# Fitting a nanobody to a bacterial signalling protein

A tyrosine on one of the target's helices marks this site, among small nonpolar side chains, a glutamine and an aspartate. The target is a putative signal transducing protein from Alphaproteobacteria, possibly just one domain of it.

Target sequence: MEELLRTNDVVALGYMSGLLDQAGILNMVADNQVSAIEGSIGAFPRRLMVAGDALAAARALLADAGMGEYLPELPD

Starting nanobody: QVQLQESGGGLVQAGGSLRLSCAASGRTSSIAFMGWYRQAPGKERELVATILKSGITYYADSVRGRFTIARDNAKNTVYLQMNSLNPEDTAVYYCNAVEVNPRSFSFRSYWGQGTQVTVSS

In silico complex, binder last:
Amino acid sequence: MEELLRTNDVVALGYMSGLLDQAGILNMVADNQVSAIEGSIGAFPRRLMVAGDALAAARALLADAGMGEYLPELPD
Amino acid sequence: QVQLQESGGGLVQAGGSLRLSCAASGRTSSIAFMGWYRQAPGKERELVATILKSGITYYADSVRGRFTIARDNAKNTVYLQMNSLNPEDTAVYYCNAVEVNPRSFSFRSYWGQGTQVTVSS
């Protein structure tokens, strides 16, 4: 499993995971734990994970579905 | 509303080929991707192939290299070329189309009635 994206937007996350499900792309949401000792104010982002061989297809699917703003930029 | 009509199924000998077609009609402008699933008796429905509006494809491991999904955007039709068929490919094949509305974070799947593919040894 490889990381496709991170986001705090739980509604968009559910939508994107559901779209991947509808395309038959294995995916899962992984949470990060929040440390109360650090005193963080913001929520830590959740990670949307996909099978490594599906990463390119998943990116293209989400971009075509209007979720391009959530996708990390690819390295040059 | 979107309607999907599959065709091209049938009986074929092992090693043979078939081509499935799926014609989409109705409000198709919001369809983001289409694909094929199959279900053998007593098994769960499984992905065969998906094709995006952009033309990018994704295949299940069990069919990669043998099956090809293609799209004719002018006809709103998706094809599945199945080569080197074996008895394990025997199933009902369902066309699928997914309509998206990114403004409301919603989507809807449409399914055809299915077409039987039977591969004899």

All structures and outcomes here are predictions, with no affinity measurements behind them. Numbering runs sequentially along each chain, without an antibody scheme.

Initially, the nanobody's CDR3 loop meets that tyrosine, target Y15, while CDR1 and CDR2 lie near target A23 and L61. Each trial alters the nanobody and is compared with the parent sequence, the best design so far.

## Trial 1: S106N

Problem: What does S106N do in CDR3?

Solution: The predicted effect is neutral, so the parent sequence stays. Serine and asparagine both just graze target Y15, which suggests that little depends on this side chain.

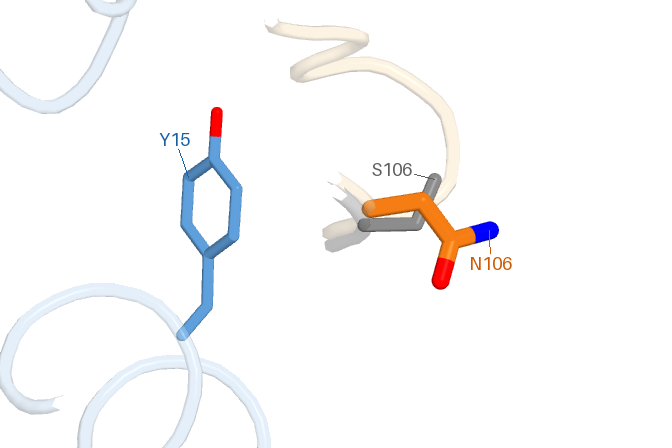
S106N beside target Y15, with the old side chain gray, the new one orange and the target blue. Dashes in these pictures mark polar contacts in a single prediction; the description keeps to bonds found in a majority of the models.

## Trial 2: F33I

Problem: How does F33I fare in CDR1?

Solution: The predicted effect is positive, and this becomes the parent sequence. Isoleucine keeps the ring's contacts with target Q22, A23 and L61. Nanobody Y58, V100 and P102 newly reach target G24, L19 and G66, respectively, while framework Y37 and L47 lose their hold around target Q22 and G24. The smaller side chain may let the loops settle closer.

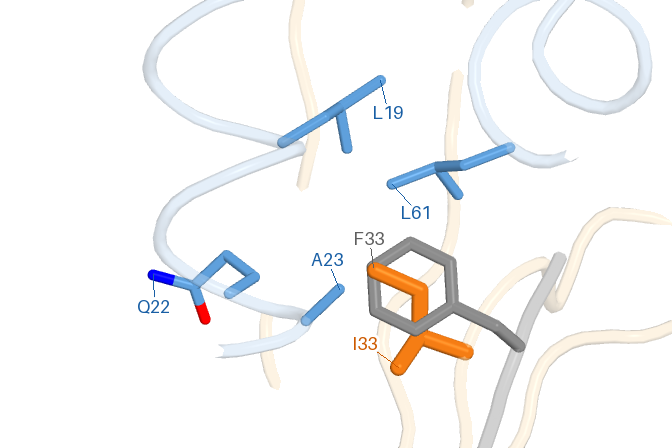
F33I with target L19, Q22, A23 and L61.

## Trial 3: N101L, P102I, S106T, F107I

Problem: What follows from combining N101L, P102I, S106T and F107I in CDR3?

Solution: The predicted effect is strongly negative, and the variant cannot be placed reliably. Nanobody N101 and S106 only brush the target, but P102 rests on target A65 and G66, and F107 covers Y15, G18, L19 and Q22. Replacing those two may be costly, though no substitution is isolated.

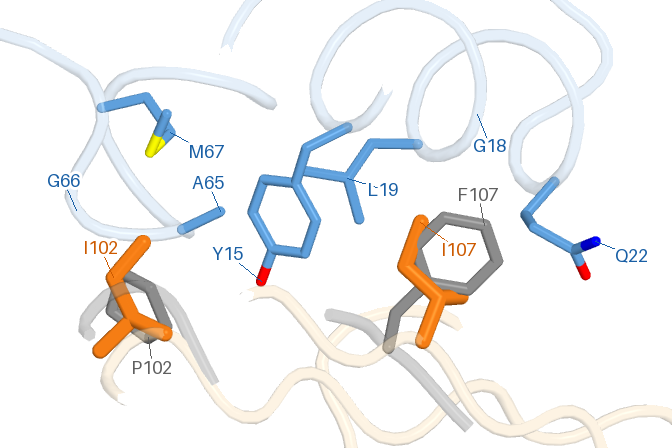
F107I and P102I with target Y15, L19, A65 and G66.

## Trial 4: T50M, K53R, S54Y, V100F

Problem: What happens with T50M, K53R and S54Y in CDR2, plus V100F in CDR3?

Solution: No dependable complex emerges, and the predicted effect is strongly negative. Methionine cannot supply the hydroxyl that nanobody T50 offers the backbone of target A23. New rings might also crowd target A60 at position 54, or target L19 and A65 at position 100. Individual blame remains uncertain.

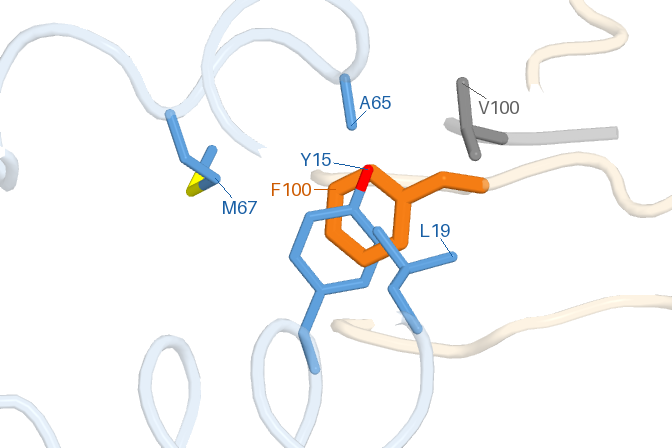
V100F, overlaid on the earlier pose, with target L19 and A65.

## Trial 5: P102D

Problem: What does P102D change in CDR3?

Solution: Its predicted effect is negative. Proline touches target A65 and G66, whereas aspartate keeps only G66. Proline's rigid, nonpolar ring probably fits this spot where a helix ends.

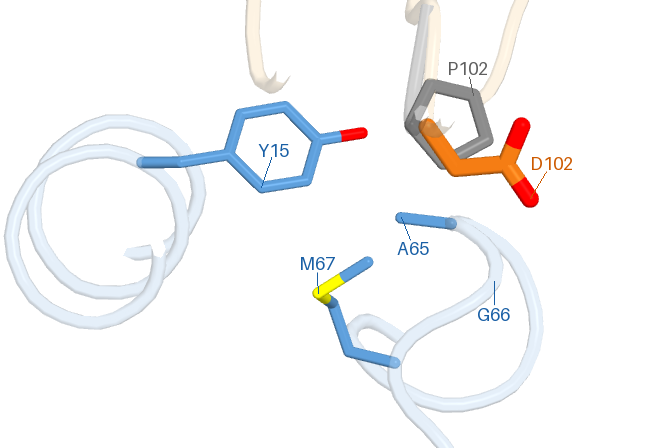
P102D near target A65 and G66.

## Trial 6: I33E, F105V, S106N, F107L

Problem: How does I33E in CDR1 combine with F105V, S106N and F107L in CDR3?

Solution: The predicted effect is strongly negative, and the nanobody docks differently. E33 forms salt bridges with target R6 and R47 but sits near the like-charged E3. Nanobody V105 and L107 abandon target Y15 and make backbone hydrogen bonds with target D31. Removing both rings while charging a nonpolar contact plausibly undoes the original fit.

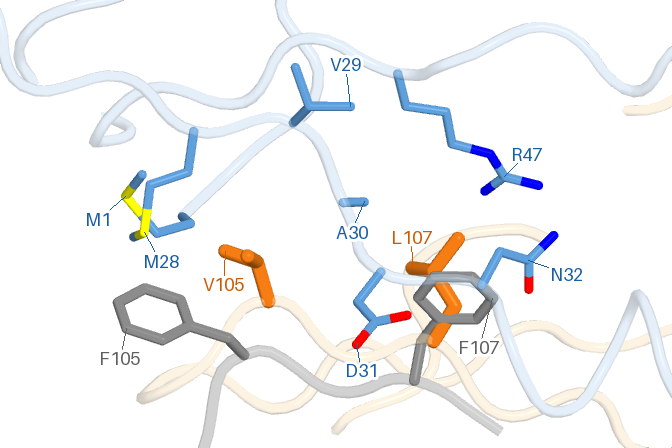
F105V and F107L, with the old binder overlaid on the new pose, near target M28, A30 and D31.

## Trial 7: K53R

Problem: What does K53R do alone in CDR2?

Solution: With a positive predicted effect, it joins the parent sequence. Lysine merely lies against target D64, while arginine adds a salt bridge. Its longer reach and broad charged tip probably meet the carboxylate more easily.

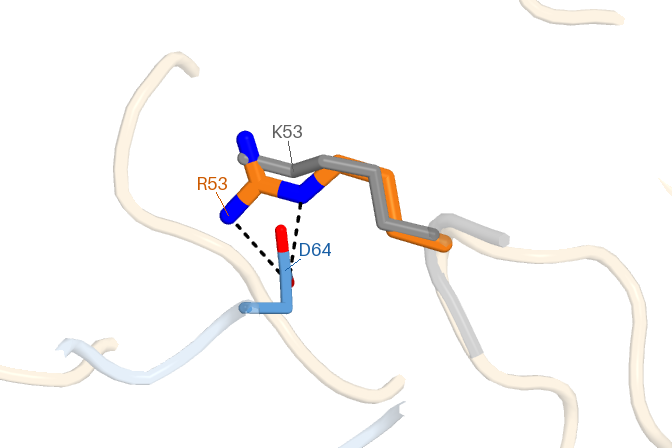
K53R beside target D64.

## Trial 8: I33F, L52F, R53K, I56V

Problem: What comes of I33F in CDR1 with L52F, R53K and I56V in CDR2?

Solution: Together their predicted effect is negative. Nanobody F52 extends leucine's contact with target L61 to A57 and A60, and position 56 shifts from target A57 to A60. However, the salt bridge to target D64 disappears, and the earlier framework contacts return at the expense of loop contacts. Reversing two helpful substitutions may explain the decline.

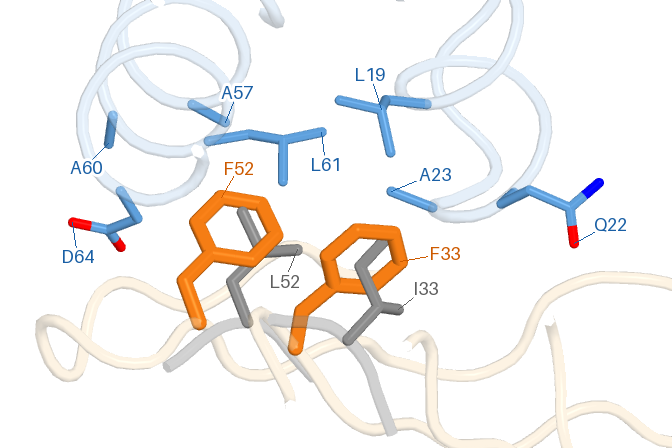
I33F and L52F with target A23, A57, A60 and L61.

## Trial 9: L52Q, Y58Q, S106N, R108Y

Problem: How do L52Q and Y58Q in CDR2 fare with S106N and R108Y in CDR3?

Solution: The predicted effect is positive, and all four enter the parent sequence. Nanobody Q52 retains contact with target L61, and its amide adds hydrogen bonds to the backbone of A57 and L61, which leucine cannot make. Position 58 moves from target G24 to I25. Nanobody N106 still only skims target Y15, and position 108 stays unengaged. The new bonds are a plausible cause, but the credit belongs to the group.

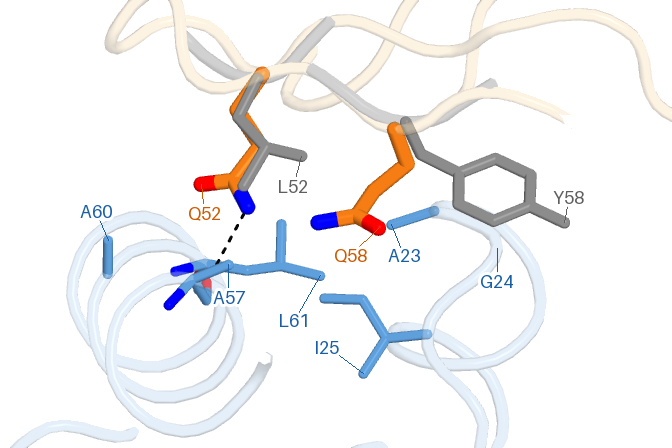
L52Q and Y58Q with target G24, I25, A57 and L61.

## Trial 10: A32R, R53F, Q58N, S109T

Problem: What results from A32R, R53F, Q58N and S109T, spread over all three loops?

Solution: A strongly negative effect is predicted. Nanobody F53 loses the salt bridge to target D64, although R32 forms one instead. N58 trades target I25 for hydrogen bonds to the backbone of A23 and G24, and T109 preserves serine's bond to target Q22. The new polar contacts apparently do not compensate, and the exact cause is unclear.

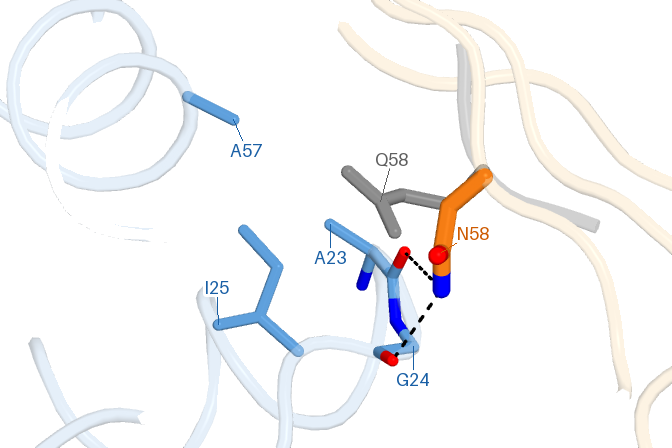
Q58N near target A23, G24 and I25.

## Trial 11: Q52L, Q58Y, F105Y, F107Y

Problem: What happens when Q52L and Q58Y in CDR2 accompany F105Y and F107Y in CDR3?

Solution: Here the predicted effect is strongly negative. Position 52 loses its backbone hydrogen bonds, and position 58 returns from target I25 to G24. Both CDR3 rings keep their neighbours, and nanobody Y105 even bonds to target Y70. The lost bonds or the cost of burying hydroxyls could be responsible.

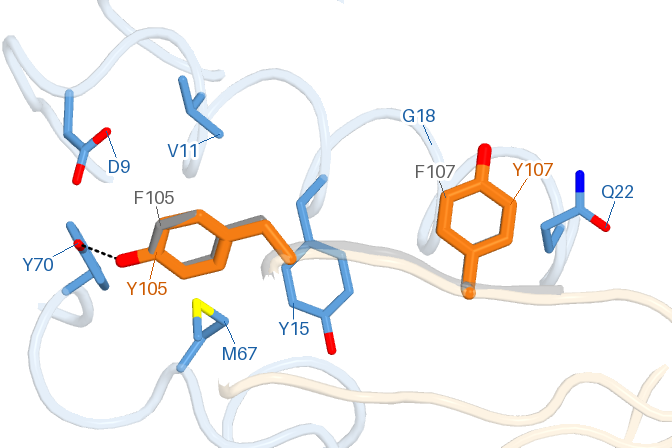
F105Y and F107Y with target V11, Y15, Q22 and Y70.

## Trial 12: I56V

Problem: What does I56V do alone in CDR2?

Solution: The predicted effect is neutral, and isoleucine stays. Valine still touches target A57. Nanobody R53 gains a hydrogen bond to the backbone of target D64 while V100 loses target A65, changes that may cancel.

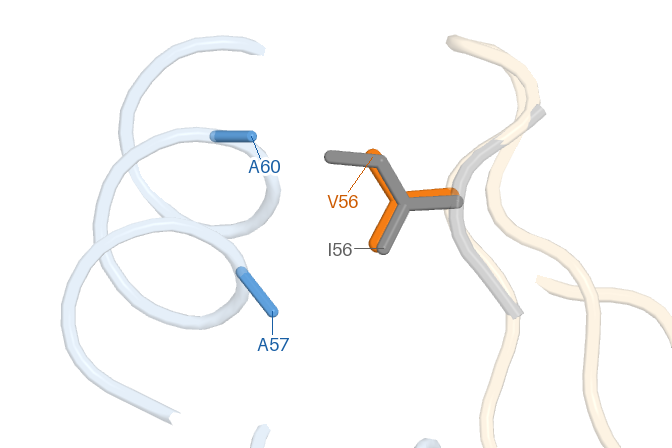
I56V near target A57 and A60.

## Trial 13: S30N

Problem: How does S30N fare in CDR1?

Solution: Essentially no effect is predicted, and the parent sequence stands. Neither side chain makes lasting contact with the target, which probably explains the indifference.

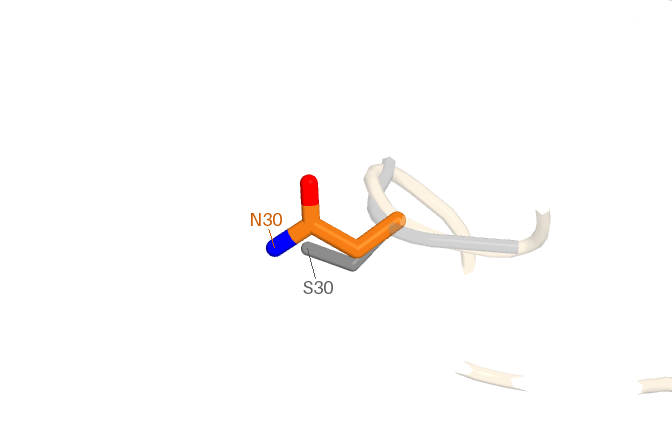
S30N, with no target residue close enough to draw.

## Trial 14: P102V

Problem: What follows from P102V in CDR3?

Solution: The predicted effect is negative. Valine keeps target A65 but loses G66, and nanobody V100 slips off A65. Since aspartate also falls short here, proline's shape and stiffness seem to matter beyond its nonpolar character.

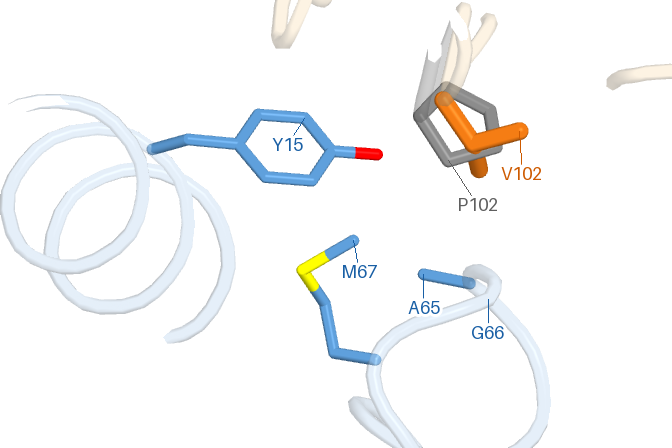
P102V near target A65 and G66.

## Trial 15: S54T

Problem: What does S54T change in CDR2?

Solution: The predicted effect is strongly negative, leaving the binding position uncertain. Nanobody S54 has no stable target contact in the parent sequence, so contacts do not explain this. A branched side chain might disturb the loop.

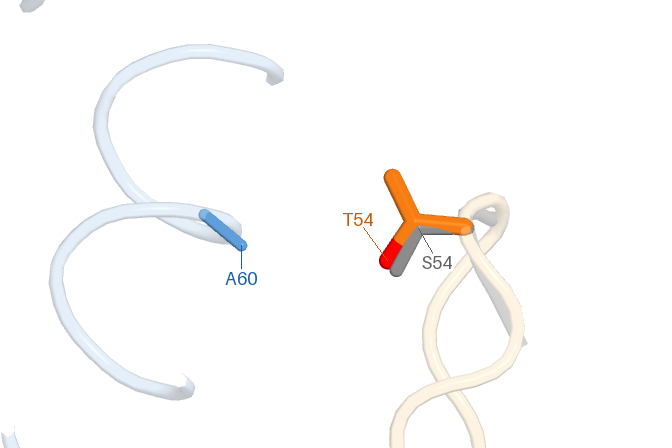
S54T, overlaid on the earlier pose, near target A60.

## Trial 16: Q52Y

Problem: How does Q52Y fare in CDR2?

Solution: Its predicted effect is strongly negative. The ring spreads over target A23, A57, A60 and L61 but forfeits glutamine's backbone hydrogen bonds. Nanobody Q58 loses target I25, while framework Y37 regains a bond to the backbone of target Q22. Well-placed polar bonds appear to count for more here than bulk.

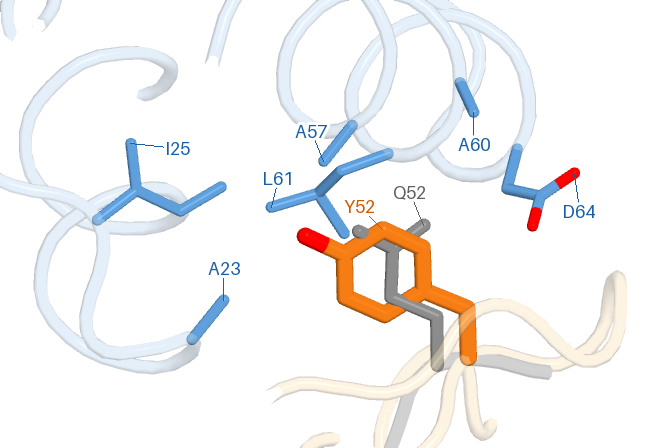
Q52Y with target A23, A57, A60 and L61.

## Trial 17: F107N

Problem: What does F107N do in CDR3?

Solution: It has a strongly negative predicted effect. Asparagine keeps target L19 and hydrogen-bonds to Q22, but loses Y15 and G18. A small amide probably cannot replace a ring lying across this helix, where glycine leaves room for a flat face.

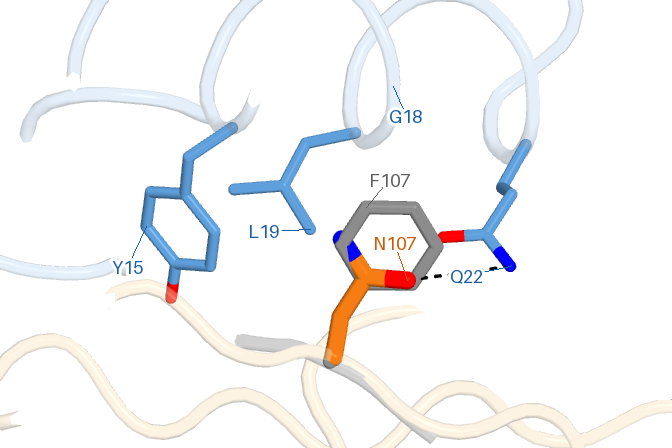
F107N with target Y15, G18, L19 and Q22.

## The final design

The best design is the one from trial 9, carrying F33I, L52Q, K53R, Y58Q, S106N and R108Y. It is predicted to be far better than the start, with a confidently modelled interface.

Final nanobody: QVQLQESGGGLVQAGGSLRLSCAASGRTSSIAIMGWYRQAPGKERELVATIQRSGITQYADSVRGRFTIARDNAKNTVYLQMNSLNPEDTAVYYCNAVEVNPRSFNFYSYWGQGTQVTVSS

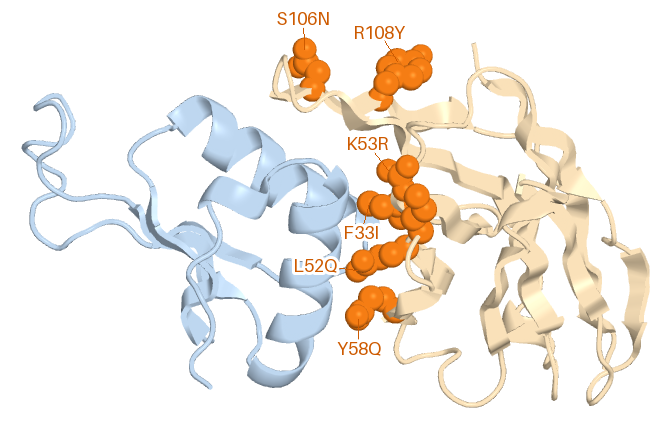
The final complex, with the target pale blue, the nanobody pale orange and the changed side chains as orange spheres.

## What this target wants

The predictions favor nonpolar CDR3 contacts around target Y15. Nanobody F107 spans that helix, F105 covers target V11, A12, Y15 and M67, and P102 fits against target A65 and G66. F107 and P102 have direct support from single substitutions, while F105 is only tested in groups.

Elsewhere, they favor a compact hydrophobic residue at nanobody position 33, arginine at 53 facing target D64, and glutamine at 52 bonding to the target backbone. Nanobody T50 and S109 supply further hydrogen bonds, and Q58 meets target I25. Positions 30 and 106 tolerate asparagine, and 56 tolerates valine.

The predictions argue against tyrosine at 52, threonine at 54, aspartate or valine at 102, and a small polar residue at 107. They also warn that an added hydrogen bond or salt bridge need not repay the loss of an established contact.